Scientist: The surface this nanobody covers is a helical stretch and a neighbouring strand of a YCII-related domain-containing protein from Actinomycetes.

The target: MTARFAYFYLMGADTARIRSSARAHAEHWRTLALADYLGGPFGDRSGGLITFRADDVRDAERMVASDPFFLEGLLDSWTLKEWAVDGAPG

The starting nanobody: QVQLQESGGGLVQAGGSLRLSCAASGTISNILYMGWYRQAPGKERELVAGIVFDVPIYYADSVKSRFTISRDNAKNTVYLQMNSLKPEDTAVYYCAASRRSGRVGTYWGQGTQVTVSS

Numbering each chain sequentially, without an antibody scheme, where do they meet?

Colleague: Binder Leu32 lies against target Glu61 and Trp78, and binder Tyr33 against target Phe70 and Leu71. CDR2 covers target Arg58, Arg62 and Ala65, while CDR3 follows the strand. All structures and outcomes here are computed, not measured.

Scientist: What about giving the binder tyrosine in place of Arg100 and glycine in place of Ser101?

Colleague: This mutant is predicted to bind more weakly than the start. Tyrosine gains packing and a hydrogen bond to target Leu80's backbone, apparently too little to repay the lost salt bridge to target Glu61. Glycine may also loosen the loop.

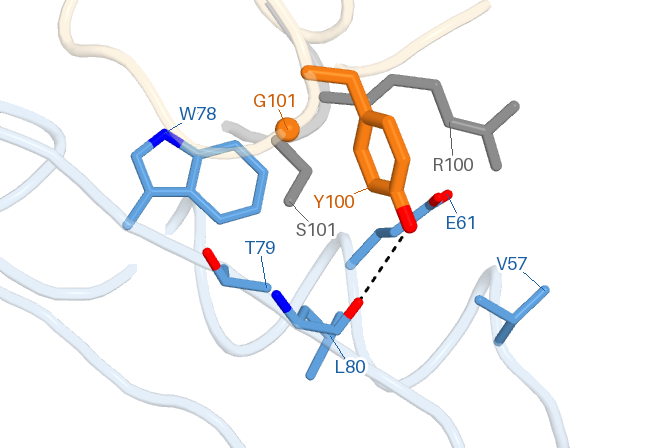
Tyr100 and Gly101 near target Glu61, Trp78 and Leu80, with old side chains gray, new ones orange and target residues blue. Here and below, any dashes link polar atoms that lie close in one sampled model; some don't hold up in repeat predictions, and the text doesn't count them.

Scientist: Histidine in place of Phe53, glutamine in place of Arg100?

Colleague: Binding is predicted to stay about the same, so the start remains the running best. Both hydrogen-bond to target Glu61, and histidine also to target Arg58, perhaps offsetting the lost salt bridge.

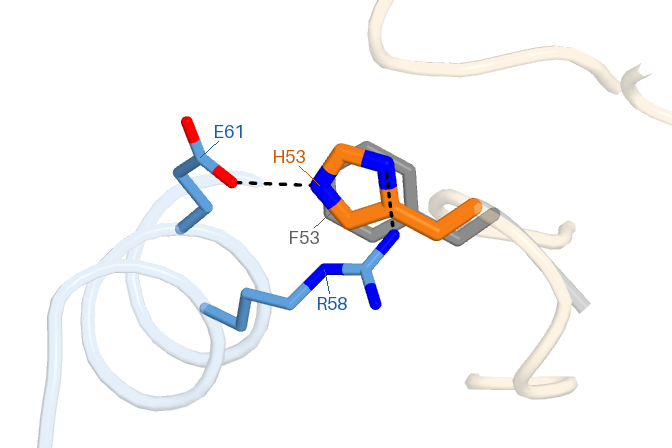
Histidine in place of Phe53, beside target Arg58 and Glu61.

Scientist: Isoleucine, leucine, methionine and alanine in place of Leu32, Phe53, Tyr58 and Val104, respectively?

Colleague: They are predicted to impair binding greatly. Alanine could forfeit valine's packing along target Leu75 to Ser77, but no reliable arrangement emerges to show the cause.

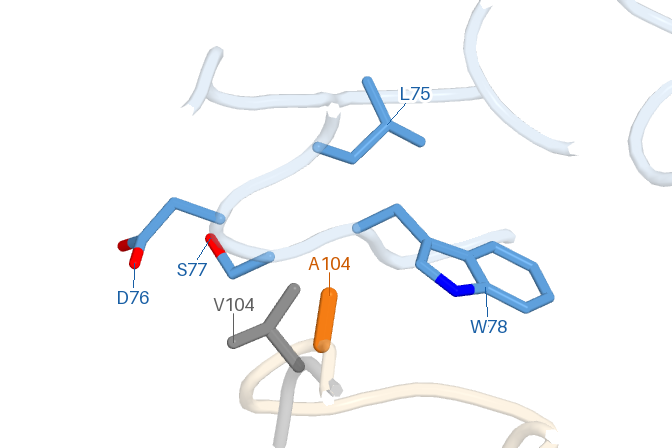
Alanine in place of Val104, by target Leu75 to Trp78.

Scientist: Arginine in place of Tyr33, glutamate in place of Gly102?

Colleague: The pair is predicted to destabilize the complex severely, leaving its geometry uncertain. Arginine may suit tyrosine's hydrophobic patch poorly, and glutamate might disturb glycine's backbone hydrogen bond with target Trp78.

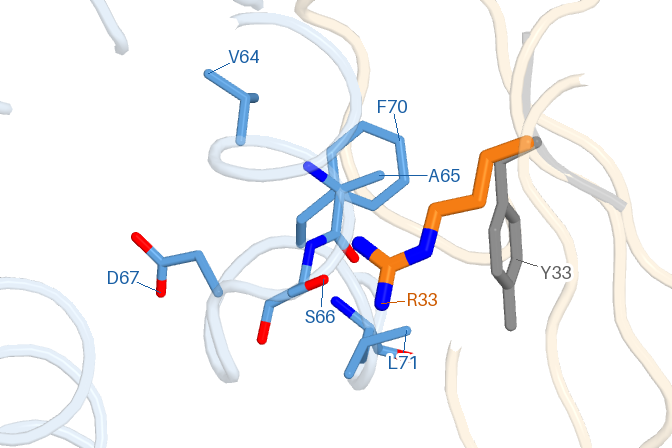
Arginine in place of Tyr33, overlaid on the earlier pose near target Phe70 and Leu71.

Scientist: How about glutamine in place of Tyr58 and asparagine in place of Ser98?

Colleague: Predicted binding is essentially unchanged, and neither is kept. Glutamine rests more fully on target Leu71, while asparagine meets target Phe70 as serine does.

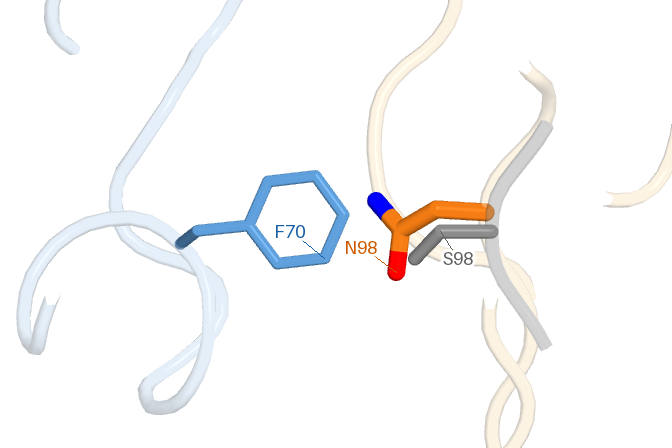
Asparagine in place of Ser98, beside target Phe70.

Scientist: Threonines in place of Ile28 and Val55, arginines in place of Phe53 and Thr106?

Colleague: This mutant is predicted to bind much more tightly and becomes the running best. Binder Arg53 forms a salt bridge with target Glu61, despite lying against the target's like-charged Arg58. Binder Arg106 reaches target Phe70's backbone with a hydrogen bond. Binder Thr55 preserves packing on target Arg62, and position 28 still makes no lasting contact. The arginines plausibly help, though neither is isolated.

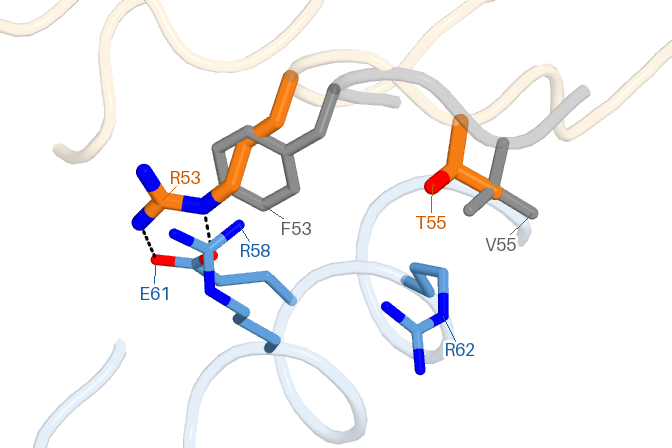
Replacements Arg53 and Thr55 near target Arg58, Glu61 and Arg62.

Scientist: From there, methionines in place of Leu32 and Ser98, isoleucine in place of Val52, and proline in place of Arg100?

Colleague: Much weaker binding is predicted. The methionines and isoleucine broaden the packing, but proline removes a salt bridge to target Glu61 and may distort CDR3.

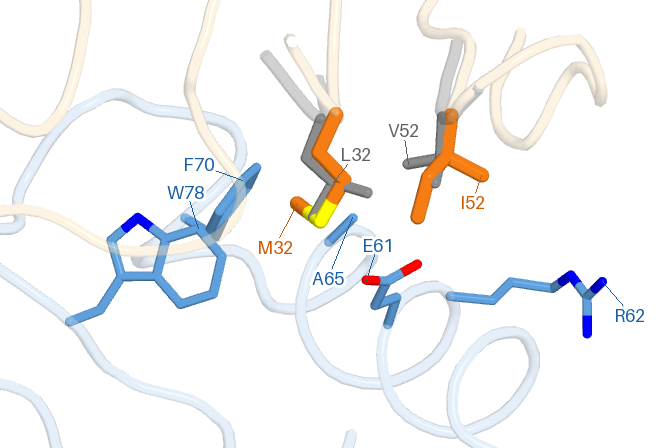
Replacements Met32 and Ile52 near target Glu61, Arg62, Phe70 and Trp78.

Scientist: Arginine in place of Tyr33, with tyrosine in place of Arg100?

Colleague: That is predicted to destabilize the complex greatly. The nanobody cannot be placed reliably, perhaps because aromatic packing and a salt bridge disappear together.

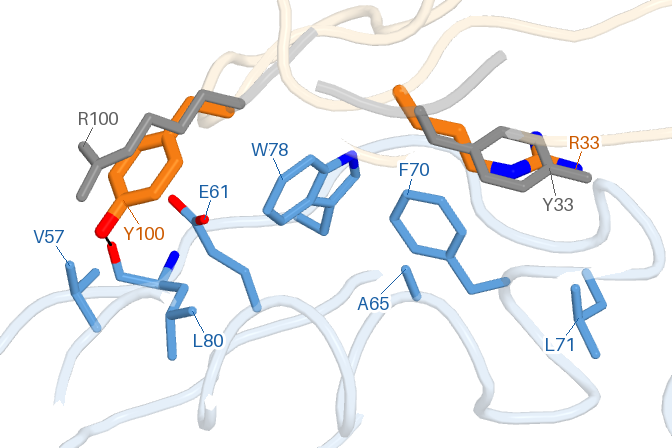
Replacements Arg33 and Tyr100 with target Glu61, Phe70 and Leu71.

Scientist: Phenylalanine in place of Arg100, leucine in place of Arg106?

Colleague: These are predicted to impair binding. They settle against target Trp78 and Gly73, respectively, but nonpolar side chains cannot supply the arginines' salt bridge and hydrogen bond.

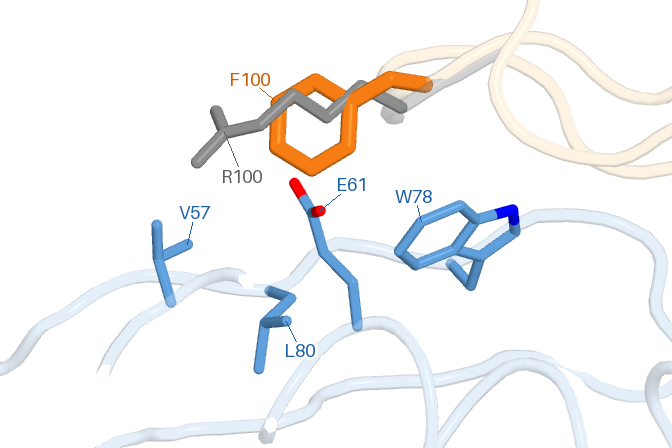
Phenylalanine in place of Arg100, near target Glu61 and Trp78.

Scientist: And phenylalanine, threonine, leucine and tyrosine in place of Tyr33, Ile57, Arg100 and Gly102?

Colleague: The mutant is predicted to bind far more weakly. Phenylalanine retains tyrosine's packing, so the cost probably lies elsewhere: threonine leaves target Ala65, leucine cannot pair with target Glu61, and position 102 loses its backbone bond to target Trp78.

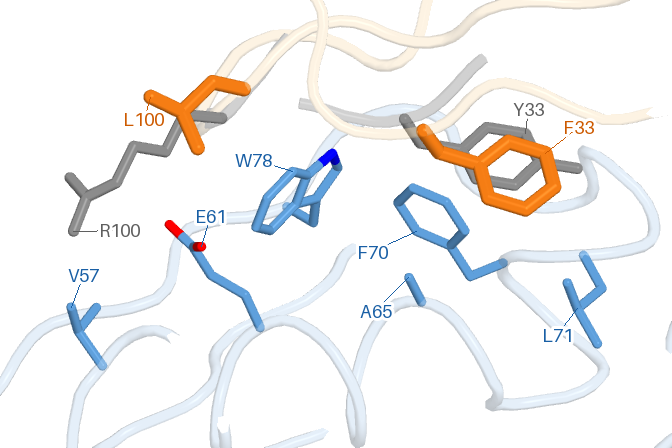
Replacements Phe33 and Leu100 near target Glu61, Phe70 and Leu71.

Scientist: Isoleucine in place of Ser101, threonine in place of Val104?

Colleague: Together they are predicted to stabilize the complex, giving a new running best. Whereas valine by now only grazes target Asp76, threonine packs against target Trp78 and makes backbone hydrogen bonding with it. Binder Ser98 also hydrogen-bonds to that tryptophan. This seemingly outweighs binder Gly102 losing its backbone bond and position 101 leaving target Thr79.

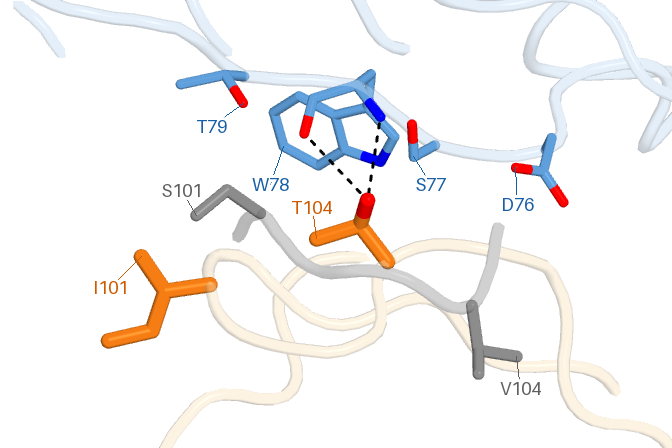
Replacements Ile101 and Thr104 along target Asp76 to Thr79.

Scientist: Lysine in place of Arg100, phenylalanine in place of Gly105?

Colleague: Predicted binding holds roughly level, and the running best stands. Lysine preserves the salt bridge. Phenylalanine packs among target Phe70, Gly73, Leu75 and Trp78, perhaps balancing lost hydrogen bonds to target Asp76 and Trp78.

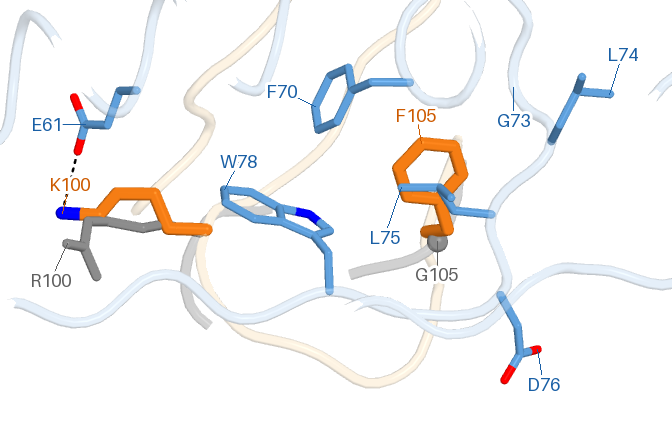
Replacements Lys100 and Phe105 near target Glu61, Phe70 and Trp78.

Scientist: Threonines in place of Tyr58 and Arg106, arginine in place of Ser98, and tyrosine in place of Arg99?

Colleague: This set is predicted to impair binding sharply. Binder Arg98 takes over the bond to target Phe70's backbone, and binder Tyr99's backbone bonds to target Trp78. However, binder positions 32, 98 and 104 lose packing or hydrogen bonds to that tryptophan, suggesting crowding.

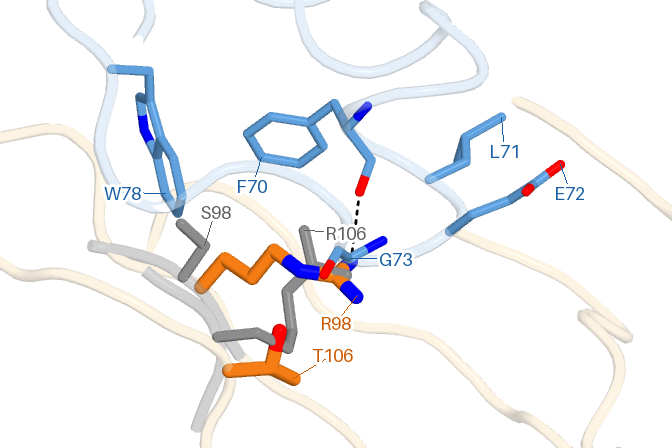
Replacements Arg98 and Thr106 near target Phe70, Gly73 and Trp78.

Scientist: What of isoleucine, lysine, leucine and tryptophan in place of Leu32, Tyr33, Ile57 and Arg100?

Colleague: Far weaker binding is predicted, with no dependable structure. Losing the ring against target Phe70 and a charge beside target Glu61 may both contribute.

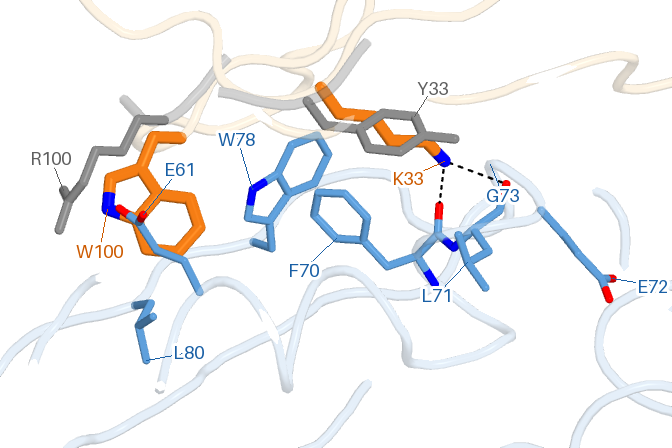
Replacements Lys33 and Trp100 with target Glu61, Phe70 and Leu71.

Scientist: Phenylalanine in place of Leu32, glutamine in place of Arg53?

Colleague: They are predicted to destabilize the complex. Glutamine gives up a salt bridge to target Glu61. Phenylalanine touches more surface but may wedge its neighbours away, since binder Tyr33 leaves target Leu71, and binder Val52 and Thr55 leave target Arg62.

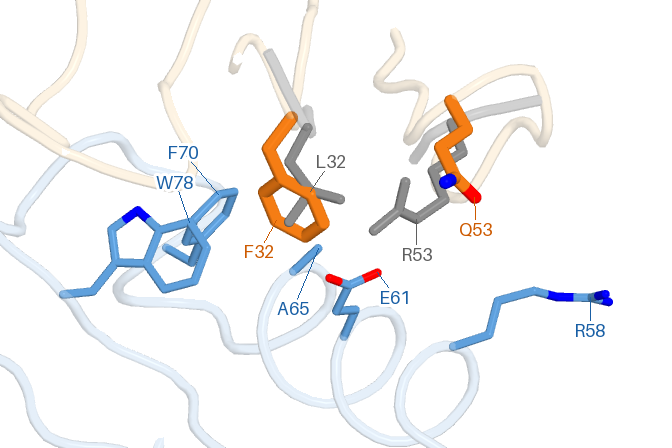
Replacements Phe32 and Gln53 near target Arg58, Glu61 and Trp78.

Scientist: Glutamine in place of Thr104, tryptophan in place of Gly105?

Colleague: This mutant is predicted to bind much more weakly. Tryptophan packs broadly and bonds to the target backbone, yet glutamine disengages and binder Ser98 loses its hydrogen bond. The added bulk apparently cannot replace their hold on target Trp78.

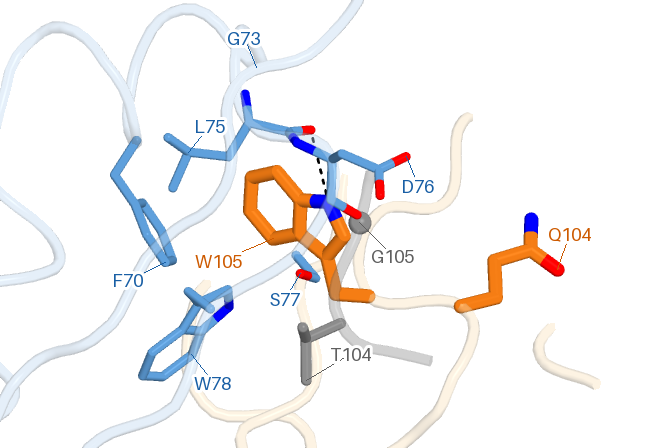
Replacements Gln104 and Trp105 near target Leu75, Asp76 and Trp78.

Scientist: Serine, valine, lysine and arginine in place of Leu32, Tyr33, Ile57 and Tyr58?

Colleague: These are predicted to destabilize the complex heavily. The new contacts are uncertain, but smaller or charged side chains probably erode hydrophobic packing, and lysine could repel target Arg62.

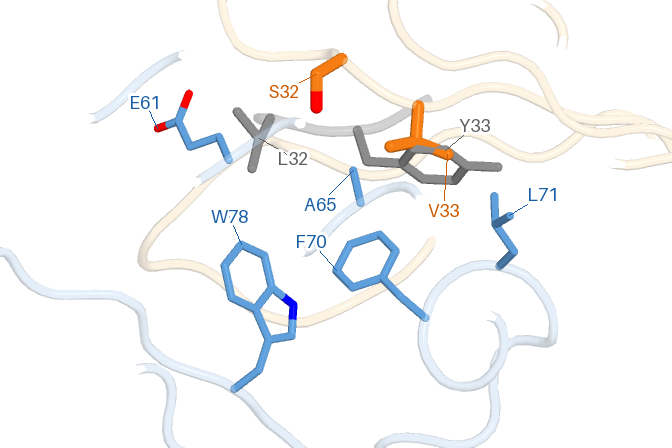
Replacements Ser32 and Val33 with target Phe70, Leu71 and Trp78.

Scientist: Glycine, asparagine, isoleucine and glutamine in place of Tyr33, Ser98, Arg100 and Gly105?

Colleague: The combination is predicted to impair binding severely. It removes an aromatic ring and a salt-bridging charge, though without a trustworthy structure the cause stays open.

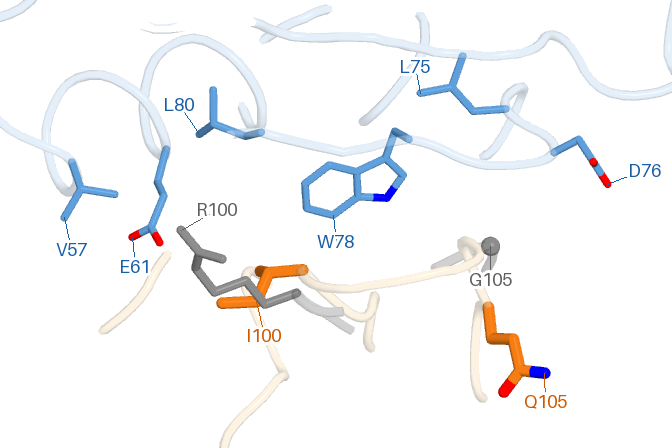
Replacements Ile100 and Gln105 with target Glu61, Asp76 and Trp78.

Scientist: Which design is best overall?

Colleague: The one carrying Thr28, Arg53, Thr55, Ile101, Thr104 and Arg106. It is predicted to bind far more tightly than the start, with a confidently modelled interface.

Its sequence: QVQLQESGGGLVQAGGSLRLSCAASGTTSNILYMGWYRQAPGKERELVAGIVRDTPIYYADSVKSRFTISRDNAKNTVYLQMNSLKPEDTAVYYCAASRRIGRTGRYWGQGTQVTVSS

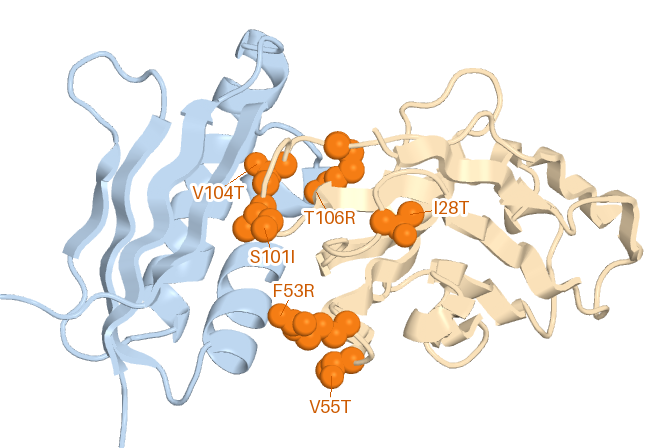
The final complex, with the target pale blue, the binder pale orange and changed side chains as orange spheres.

Scientist: So what does this target want from a binder?

Colleague: The predictions favor positive side chains at binder positions 53 and 100, around target Glu61. Hydrogen-bonding substitutes can be tolerated, but every mutant with a nonpolar or aromatic residue at 100 fares worse. They favor leucine at 32 against target Trp78, an aromatic ring at 33 over target Phe70 and Leu71, and compact branched residues at 52, 55 and 57 along target Arg62. In CDR3, they favor small polar residues at 98 and 104 bonding to target Trp78, and arginine at 106 reaching target Phe70's backbone.

Because replacements come in groups, these preferences are inferences. They argue against a charged or small residue at 33, and against trading salt bridges and hydrogen bonds for bulk.